Reading the interface of a helical minibinder

The starting design is an 80-residue minibinder that lays two helices against a largely helical site on its target, a Primase C-terminal 2 domain-containing protein from Bacteroidota.

Target sequence: MTFSEFQDSLQNDQPPAGLSDALRALWYAGKDDWDRSHDVAQDIHTPDGSWIHAYLHRWEGDDWNANYWYRRAGRTMPKTSLKEEWKQITETILSI

Starting design: SSNRSAAELIRLIKQTEAQIAEVEKQIAGWKALGHKVEAEPGPNAAEIIDAIHEILDQLTYRLGKHRRFLRELRAELANQ

In silico complex, binder last:
């Protein structure tokens, strides 16, 4: 699945079948559904899960919590926009 | 049609709002403790910070569930 196909799927009411948990969390984030995105992300115990977790807390303005999760992902908080980071995470996970 | 009366919906909305406020208060308290630990770290600070963030995750999950239920109750009441 390409990023363009993933982004186009946001027009639907349901995520595409067969998305990984990481992509499903990002799909809900793309729908502006913070709560569902966080529900999915909190159970992902990989560095990618920590990155999505960090992004969600940056989105809500909780930089202290976000920095904790960025460190667990092996990253630092970016200076790019939230939309740019969402795209970066999504493209990175899709390339795997 | 609704499964619940308007009076019951109003009661549940108020109860759910109180549960949200309680969870938000707990979240704020744990964050305040985390800031204190980081400002004056002892030998166990990293373990304490890890535990606080796990607690915050569980509270955030509960908060999301309450918020979702509140939206459903408000939508049902609006359809009365």
């Amino acid at each position: 699945m390409t990023f363009s196909e993933f982004q186009d799927s946001l027009q639907n009411d349901q995520p595409p079948a067969g998305l990984s948990d990481a992509l499903r969390a990002l799909w809900y984030a793309g729908k502006d559904d913070w709560d569902r995105s966080h529900d999915v992300a909190q159970d992902i115990h990989t560095p990618d899960g920590s990155w999505i977790h960090a992004y969600l807390h940056r989105w809500e303005g909780d930089d202290w919590n976000a920095n904790y999760w960025y460190r667990r992902a092996g990253r630092t908080m970016p200076k790019t926009s939230l939309k740019e980071e969402w795209k970066q995470i999504t493209e990175t996970i899709l390339s795997i | 049609s609704s499964n619940r009366s308007a009076a019951e919906l109003i009661r549940l909305i108020k109860q759910t709002e109180a549960q949200i406020a309680e969870v938000e208060k707990q979240i704020a308290g744990w964050k305040a403790l985390g800031h204190k630990v980081e400002a004056e770290p002892g030998p166990n600070a990293a373990e304490i910070i890890d535990a606080i963030h796990e607690i915050l995750d569980q509270l955030t999950y509960r908060l999301g569930k309450h918020r979702r239920f509140l939206r459903e109750l408000r939508a049902e009441l609006a359809n009365q």

The binder's first helix meets target Trp64 and forms a salt bridge with target Asp62. Its second helix runs from target Tyr68, past Asn65, His53, Trp34 and His38, to the acidic pair Asp35 and Asp39. All structures and binding outcomes here come from computation, not measurement. Every replacement is in the binder, and each trial is compared with the running best, initially the starting design.

Binder His35, in the first helix, rests against target Trp64. Is the binder predicted to bind better with His35Lys? No, about the same. Lysine also lies against the tryptophan, its hydrocarbon stretch probably standing in for the histidine ring. The starting design remains the running best.

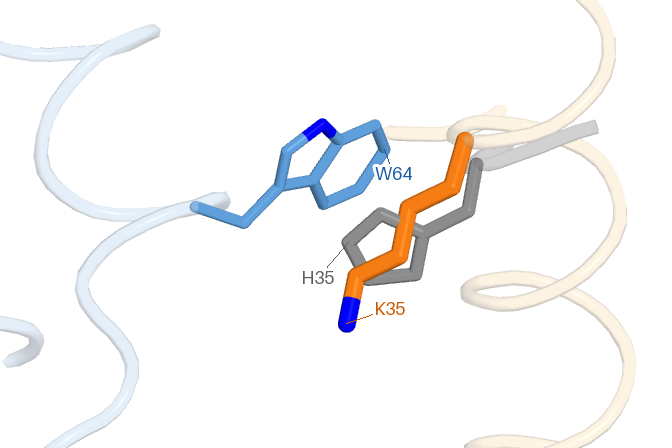
His35Lys beside target Trp64, with the old side chain gray, the new one orange and the target's residues blue. Throughout, dashed lines are the polar contacts of just the one model drawn; the text counts only contacts that most of the models share.

Nearby, binder Glu38 both leans on target Trp64 and hydrogen-bonds to it. Does Glu38Gln cost any predicted binding? No, binding holds. Glutamine has a similar shape and keeps both interactions, suggesting that they do not need a negative charge. Glu38 stays.

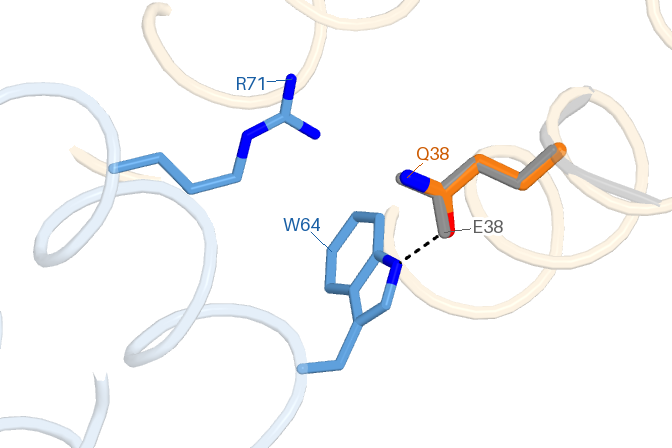
Glu38Gln with target Trp64 and Arg71.

Binder Gly34 in the first helix only grazes target Trp64, while binder Thr60 in the second sits against target Trp34 and His38. Does Gly34Ile/Thr60Gln impair modelled binding? Yes, severely. The variant cannot be placed on the target with confidence, so its contacts are unknown. Both replacements add bulk and may crowd the interface, but either could be responsible, and neither is kept.

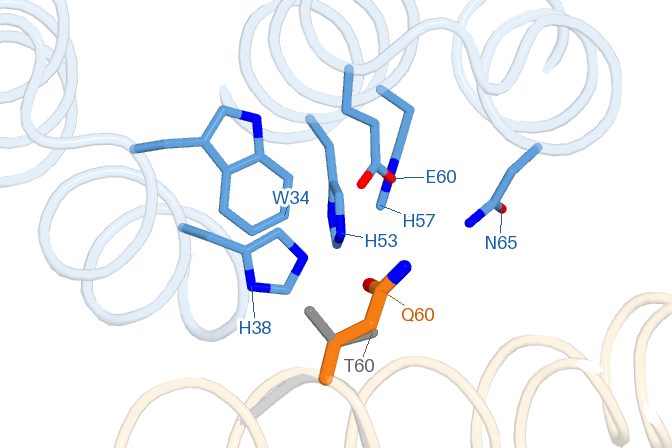
Thr60Gln, with the variant laid onto the earlier design's pose, among target Trp34, His38, His53, His57, Glu60 and Asn65.

In the second helix, binder His53 nestles against target Trp64, Asn65 and Tyr68 and hydrogen-bonds to that asparagine, while binder Tyr61 lies on target Asp39 and Gln42. What outcome would you anticipate for His53Phe/Tyr61Gly? An improvement in predicted binding.

Phe53 keeps the same neighbors without the hydrogen bond, Gly61 just brushes target His38 and Gln42, and binder Asp57 gains a hydrogen bond to target His38. A nonpolar ring plausibly suits the aromatic patch, and removing the tyrosine may let the helix settle closer. The credit cannot be divided, and both replacements enter the running best.

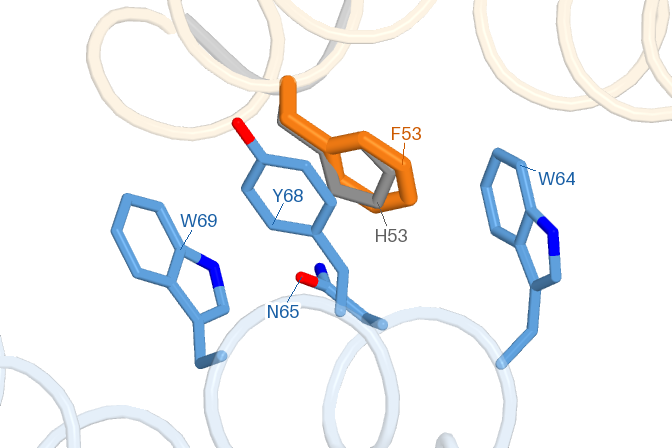
His53Phe among target Trp64, Asn65, Tyr68 and Trp69.

Binder His35 still touches target Trp64 in this updated design. Does His35Lys give better computed binding here? No, it is much the same. Lysine again takes over the contact, so the changes in the second helix do not seem to alter what this position accepts. The replacement is set aside.

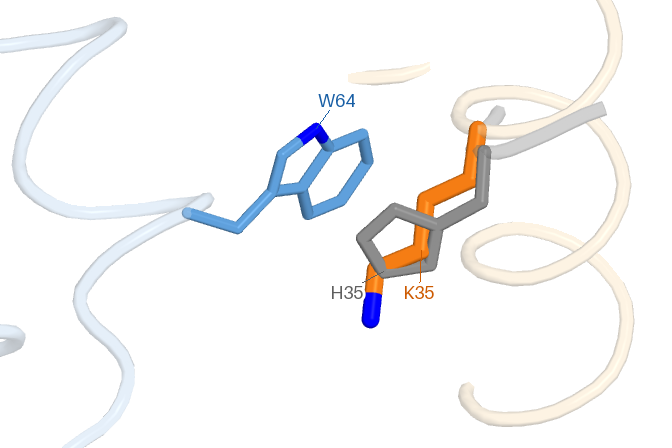
His35Lys next to target Trp64.

Binder Glu38 likewise retains its packing and hydrogen bond with target Trp64. Is there a price for Glu38Gln in this setting? No, predicted binding holds steady. The amide again does what the carboxylate did, with no evident advantage, and the running best is unchanged.

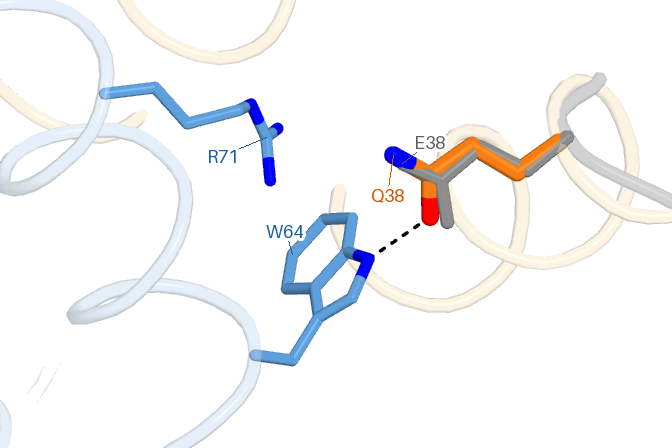
Glu38Gln alongside target Trp64 and Arg71.

Binder Phe53 sits among target Trp64, Asn65 and Tyr68, and binder Gly64, further along the second helix, is just within reach of target Asp35. Does Phe53Trp/Gly64Ala weaken predicted binding? Yes, greatly, and no reliable bound arrangement emerges. The larger indole may not fit where a phenyl ring does, though the alanine is not tested alone and cannot be cleared. Both are discarded.

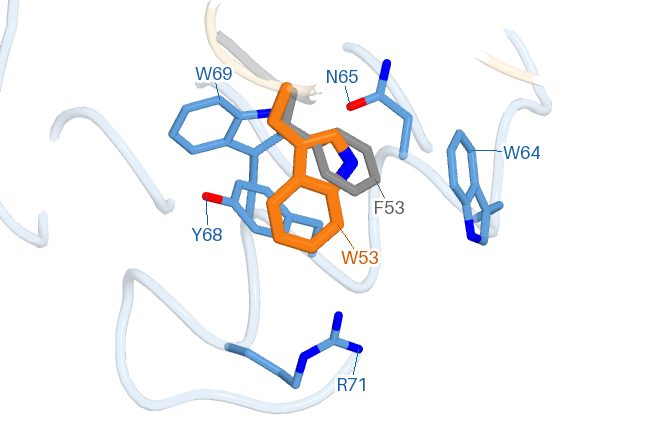
Phe53Trp, with the variant superimposed on the earlier design's pose, near target Trp64, Asn65, Tyr68, Trp69 and Arg71.

Binder Asp57, in the second helix, hydrogen-bonds to target His38 and His53. What would you expect from Asp57Asn? Predicted binding improves. Asparagine keeps the bond to target His53 and gives up the one to His38, so the contacts alone do not explain the gain. A neutral amide may be cheaper to bury than a carboxylate, which must shed tightly held water. Asn57 joins the running best.

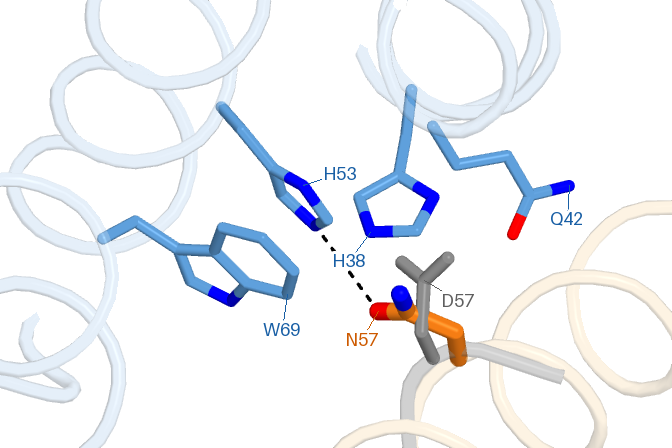
Asp57Asn with target His38, Gln42, His53 and Trp69.

Binder Gly34 skims target Trp64, and binder Arg67 in the second helix forms a salt bridge with target Asp35. Is modelled binding better with Gly34Ala/Arg67Ala? No, it is worse. Ala34 now presses against the tryptophan, while Ala67 hardly reaches the aspartate. The lost salt bridge is a plausible cause, but both trials that enlarge position 34 fare poorly, so crowding there is also possible. Neither alanine is retained.

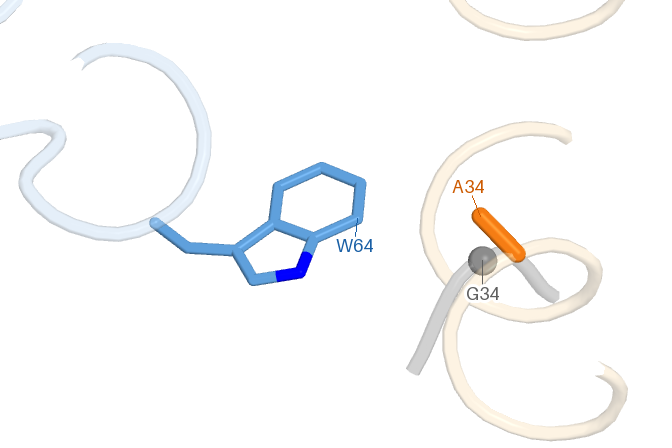
Gly34Ala beside target Trp64.

In the second helix, binder Leu56 lies against target Trp64, and binder Arg68 forms a salt bridge with target Asp39 while sitting near the like charge of target Arg36. Does Leu56Met/Arg68Asp sacrifice any predicted binding? No, it stays about level. Methionine preserves the greasy contact, and Asp68 has no lasting partner. Losing the attraction may be offset by escaping the repulsion, or the methionine may compensate. The running best keeps Leu56 and Arg68.

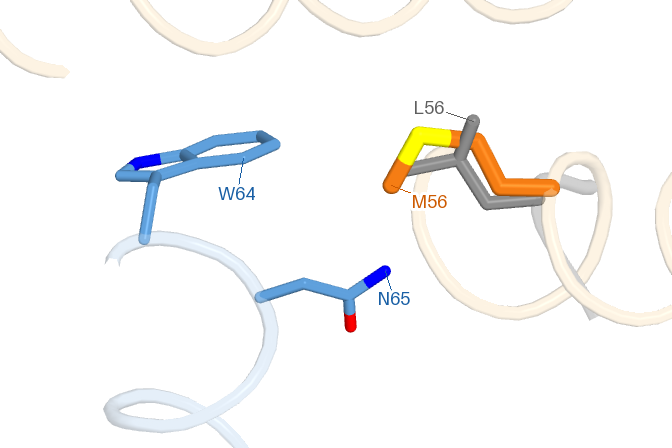
Leu56Met with target Trp64 and Asn65.

With Asn57 now in the binder, its His35 continues to rest on target Trp64. Does His35Lys impair computed binding? No, binding is left intact. Lysine once more supplies equivalent packing, which suggests that the ring is dispensable. With nothing gained, His35 stays.

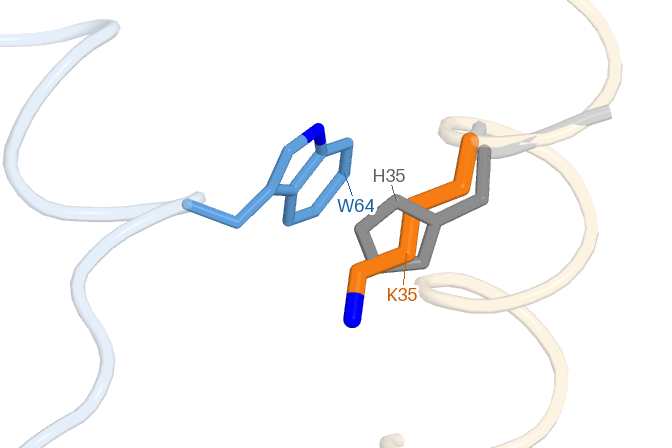
His35Lys against target Trp64.

Binder Arg68 pairs with target Asp39, close to target Arg36. What would you anticipate for the charge-preserving Arg68Lys? A decline in predicted binding. Lysine holds no steady contact with the target. Since the Asp68 variant also lacks the salt bridge yet holds level, that loss is not a full explanation. Perhaps lysine keeps a positive charge in the vicinity of target Arg36 without the reach to pair with Asp39. Arginine is retained.

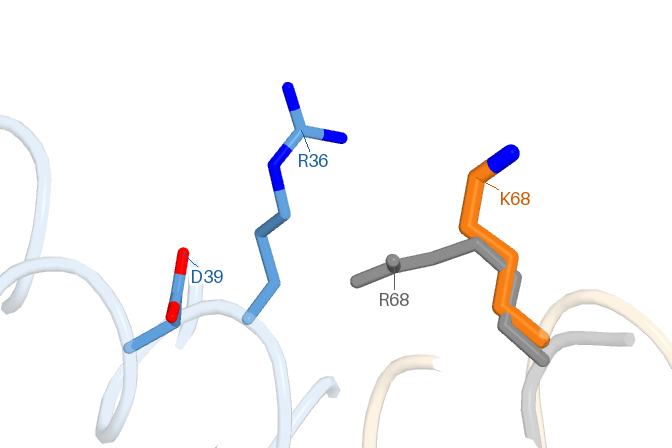
Arg68Lys with target Arg36 and Asp39.

Binder Ala28, in the first helix, has no consistent contact with the target, whereas binder Arg68 has its bridge to target Asp39. Is the binder expected to do better with Ala28Lys/Arg68Lys? No, far worse. Neither lysine engages the target steadily. The drop exceeds that for Arg68Lys alone, which implicates Ala28Lys, although the contacts do not show why. The pair is dropped.

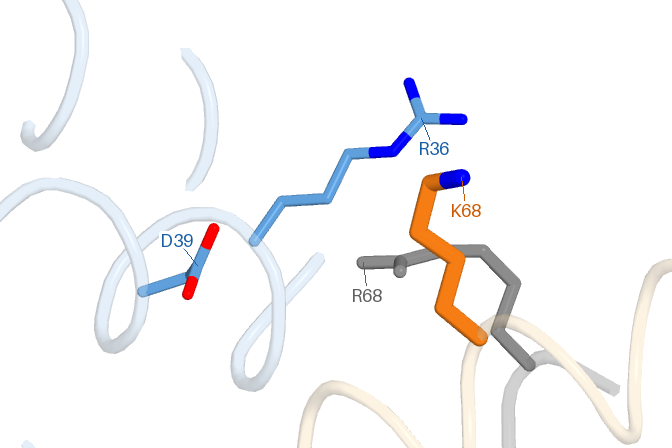
Arg68Lys near target Arg36 and Asp39.

Binder His35 leans on target Trp64, and binder Gly64 makes only a glancing contact with target Asp35. Does His35Phe/Gly64Met cost anything in modelled binding? Yes, a great deal. Phe35 still meets the tryptophan, Met64 reaches target Trp34, and binder Arg68 is no longer close to target Arg36. These contacts look harmless and do not account for the loss. The long methionine may displace the helix, but the phenylalanine could also be at fault. Neither is carried forward.

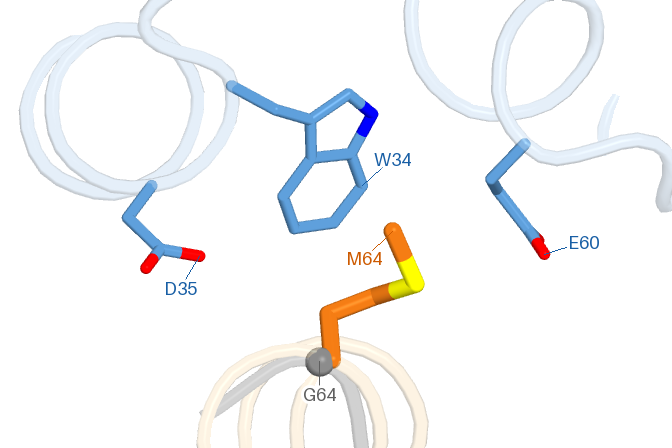
Gly64Met, with the old binder laid onto the new pose, beside target Trp34, Asp35 and Glu60.

The running best thus still has His35 on target Trp64 and Gly64 at the edge of target Asp35. Does His35Lys/Gly64Thr impair predicted binding? No, it improves it. Lys35 keeps the tryptophan contact, while Thr64 fits against target Asp35 and hydrogen-bonds to target Asp39.

Because His35Lys alone makes little difference to this same design, the threonine probably supplies the gain. It is compact and offers a hydroxyl to the acidic surface, which neither alanine nor methionine can do. Both replacements pass into the running best.

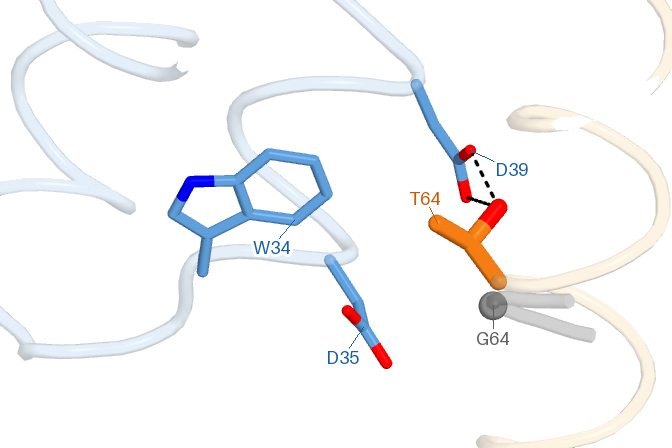
Gly64Thr with target Trp34, Asp35 and Asp39.

Binder Lys35 now lies along target Trp64. What outcome would you expect from Lys35Ile? Essentially no change in predicted binding. Isoleucine covers the tryptophan too. Elsewhere, binder Glu38 gains a salt bridge with target Arg71 and binder Asp50 loses one with target Arg72, changes that may cancel. Lys35 stays.

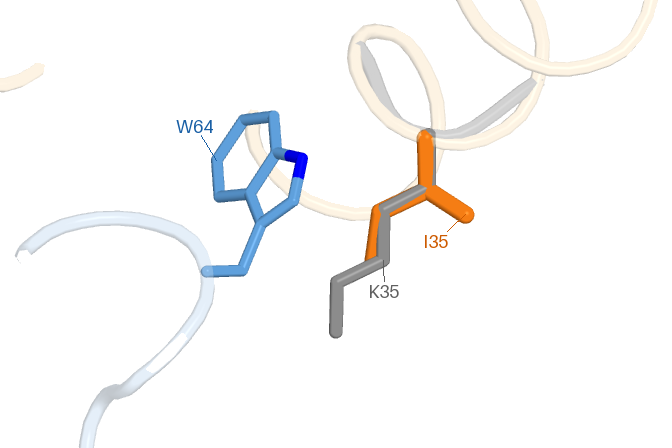
Lys35Ile beside target Trp64.

The best design overall carries His35Lys/His53Phe/Asp57Asn/Tyr61Gly/Gly64Thr. It is predicted to bind far better than the starting design, and its interface is modelled with confidence.

Final design: SSNRSAAELIRLIKQTEAQIAEVEKQIAGWKALGKKVEAEPGPNAAEIIDAIFEILNQLTGRLTKHRRFLRELRAELANQ

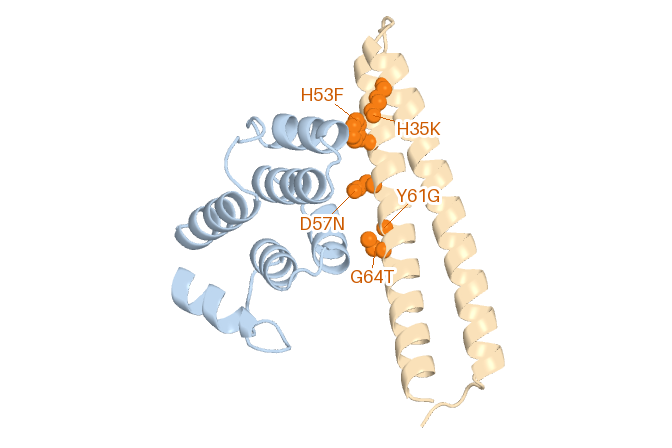
The whole final complex, with the target pale blue, the binder pale orange and the side chains that differ from the start as orange spheres.

The predictions favor a binder that covers the target's aromatic patch. Target Trp64 is surrounded by binder Lys31, Lys35, Glu38, Phe53 and Leu56, while target Tyr68 meets binder Ile49, Asp50 and Phe53. Phenylalanine at binder position 53 is favored together with glycine at 61. Position 35 accepts histidine, lysine or isoleucine, and position 38 accepts glutamate or glutamine.

Along the rest of the second helix, the predictions favor compact polar side chains followed by arginines: a neutral Asn57 facing target His53, Thr60 against target Trp34 and His38, and Thr64 offering its hydroxyl to target Asp39. Binder Arg67 and Arg71 pair with target Asp35, and binder Arg68 with target Asp39, although a variant combining Asp68 with Met56 does about as well.

The predictions disfavor lysine at binder position 68 and, at least alongside it, lysine at 28. They also counsel caution with extra bulk at 34 or 60, tryptophan at 53, phenylalanine at 35, alanine or methionine at 64, and removal of Arg67, though each of these warnings rests on paired replacements.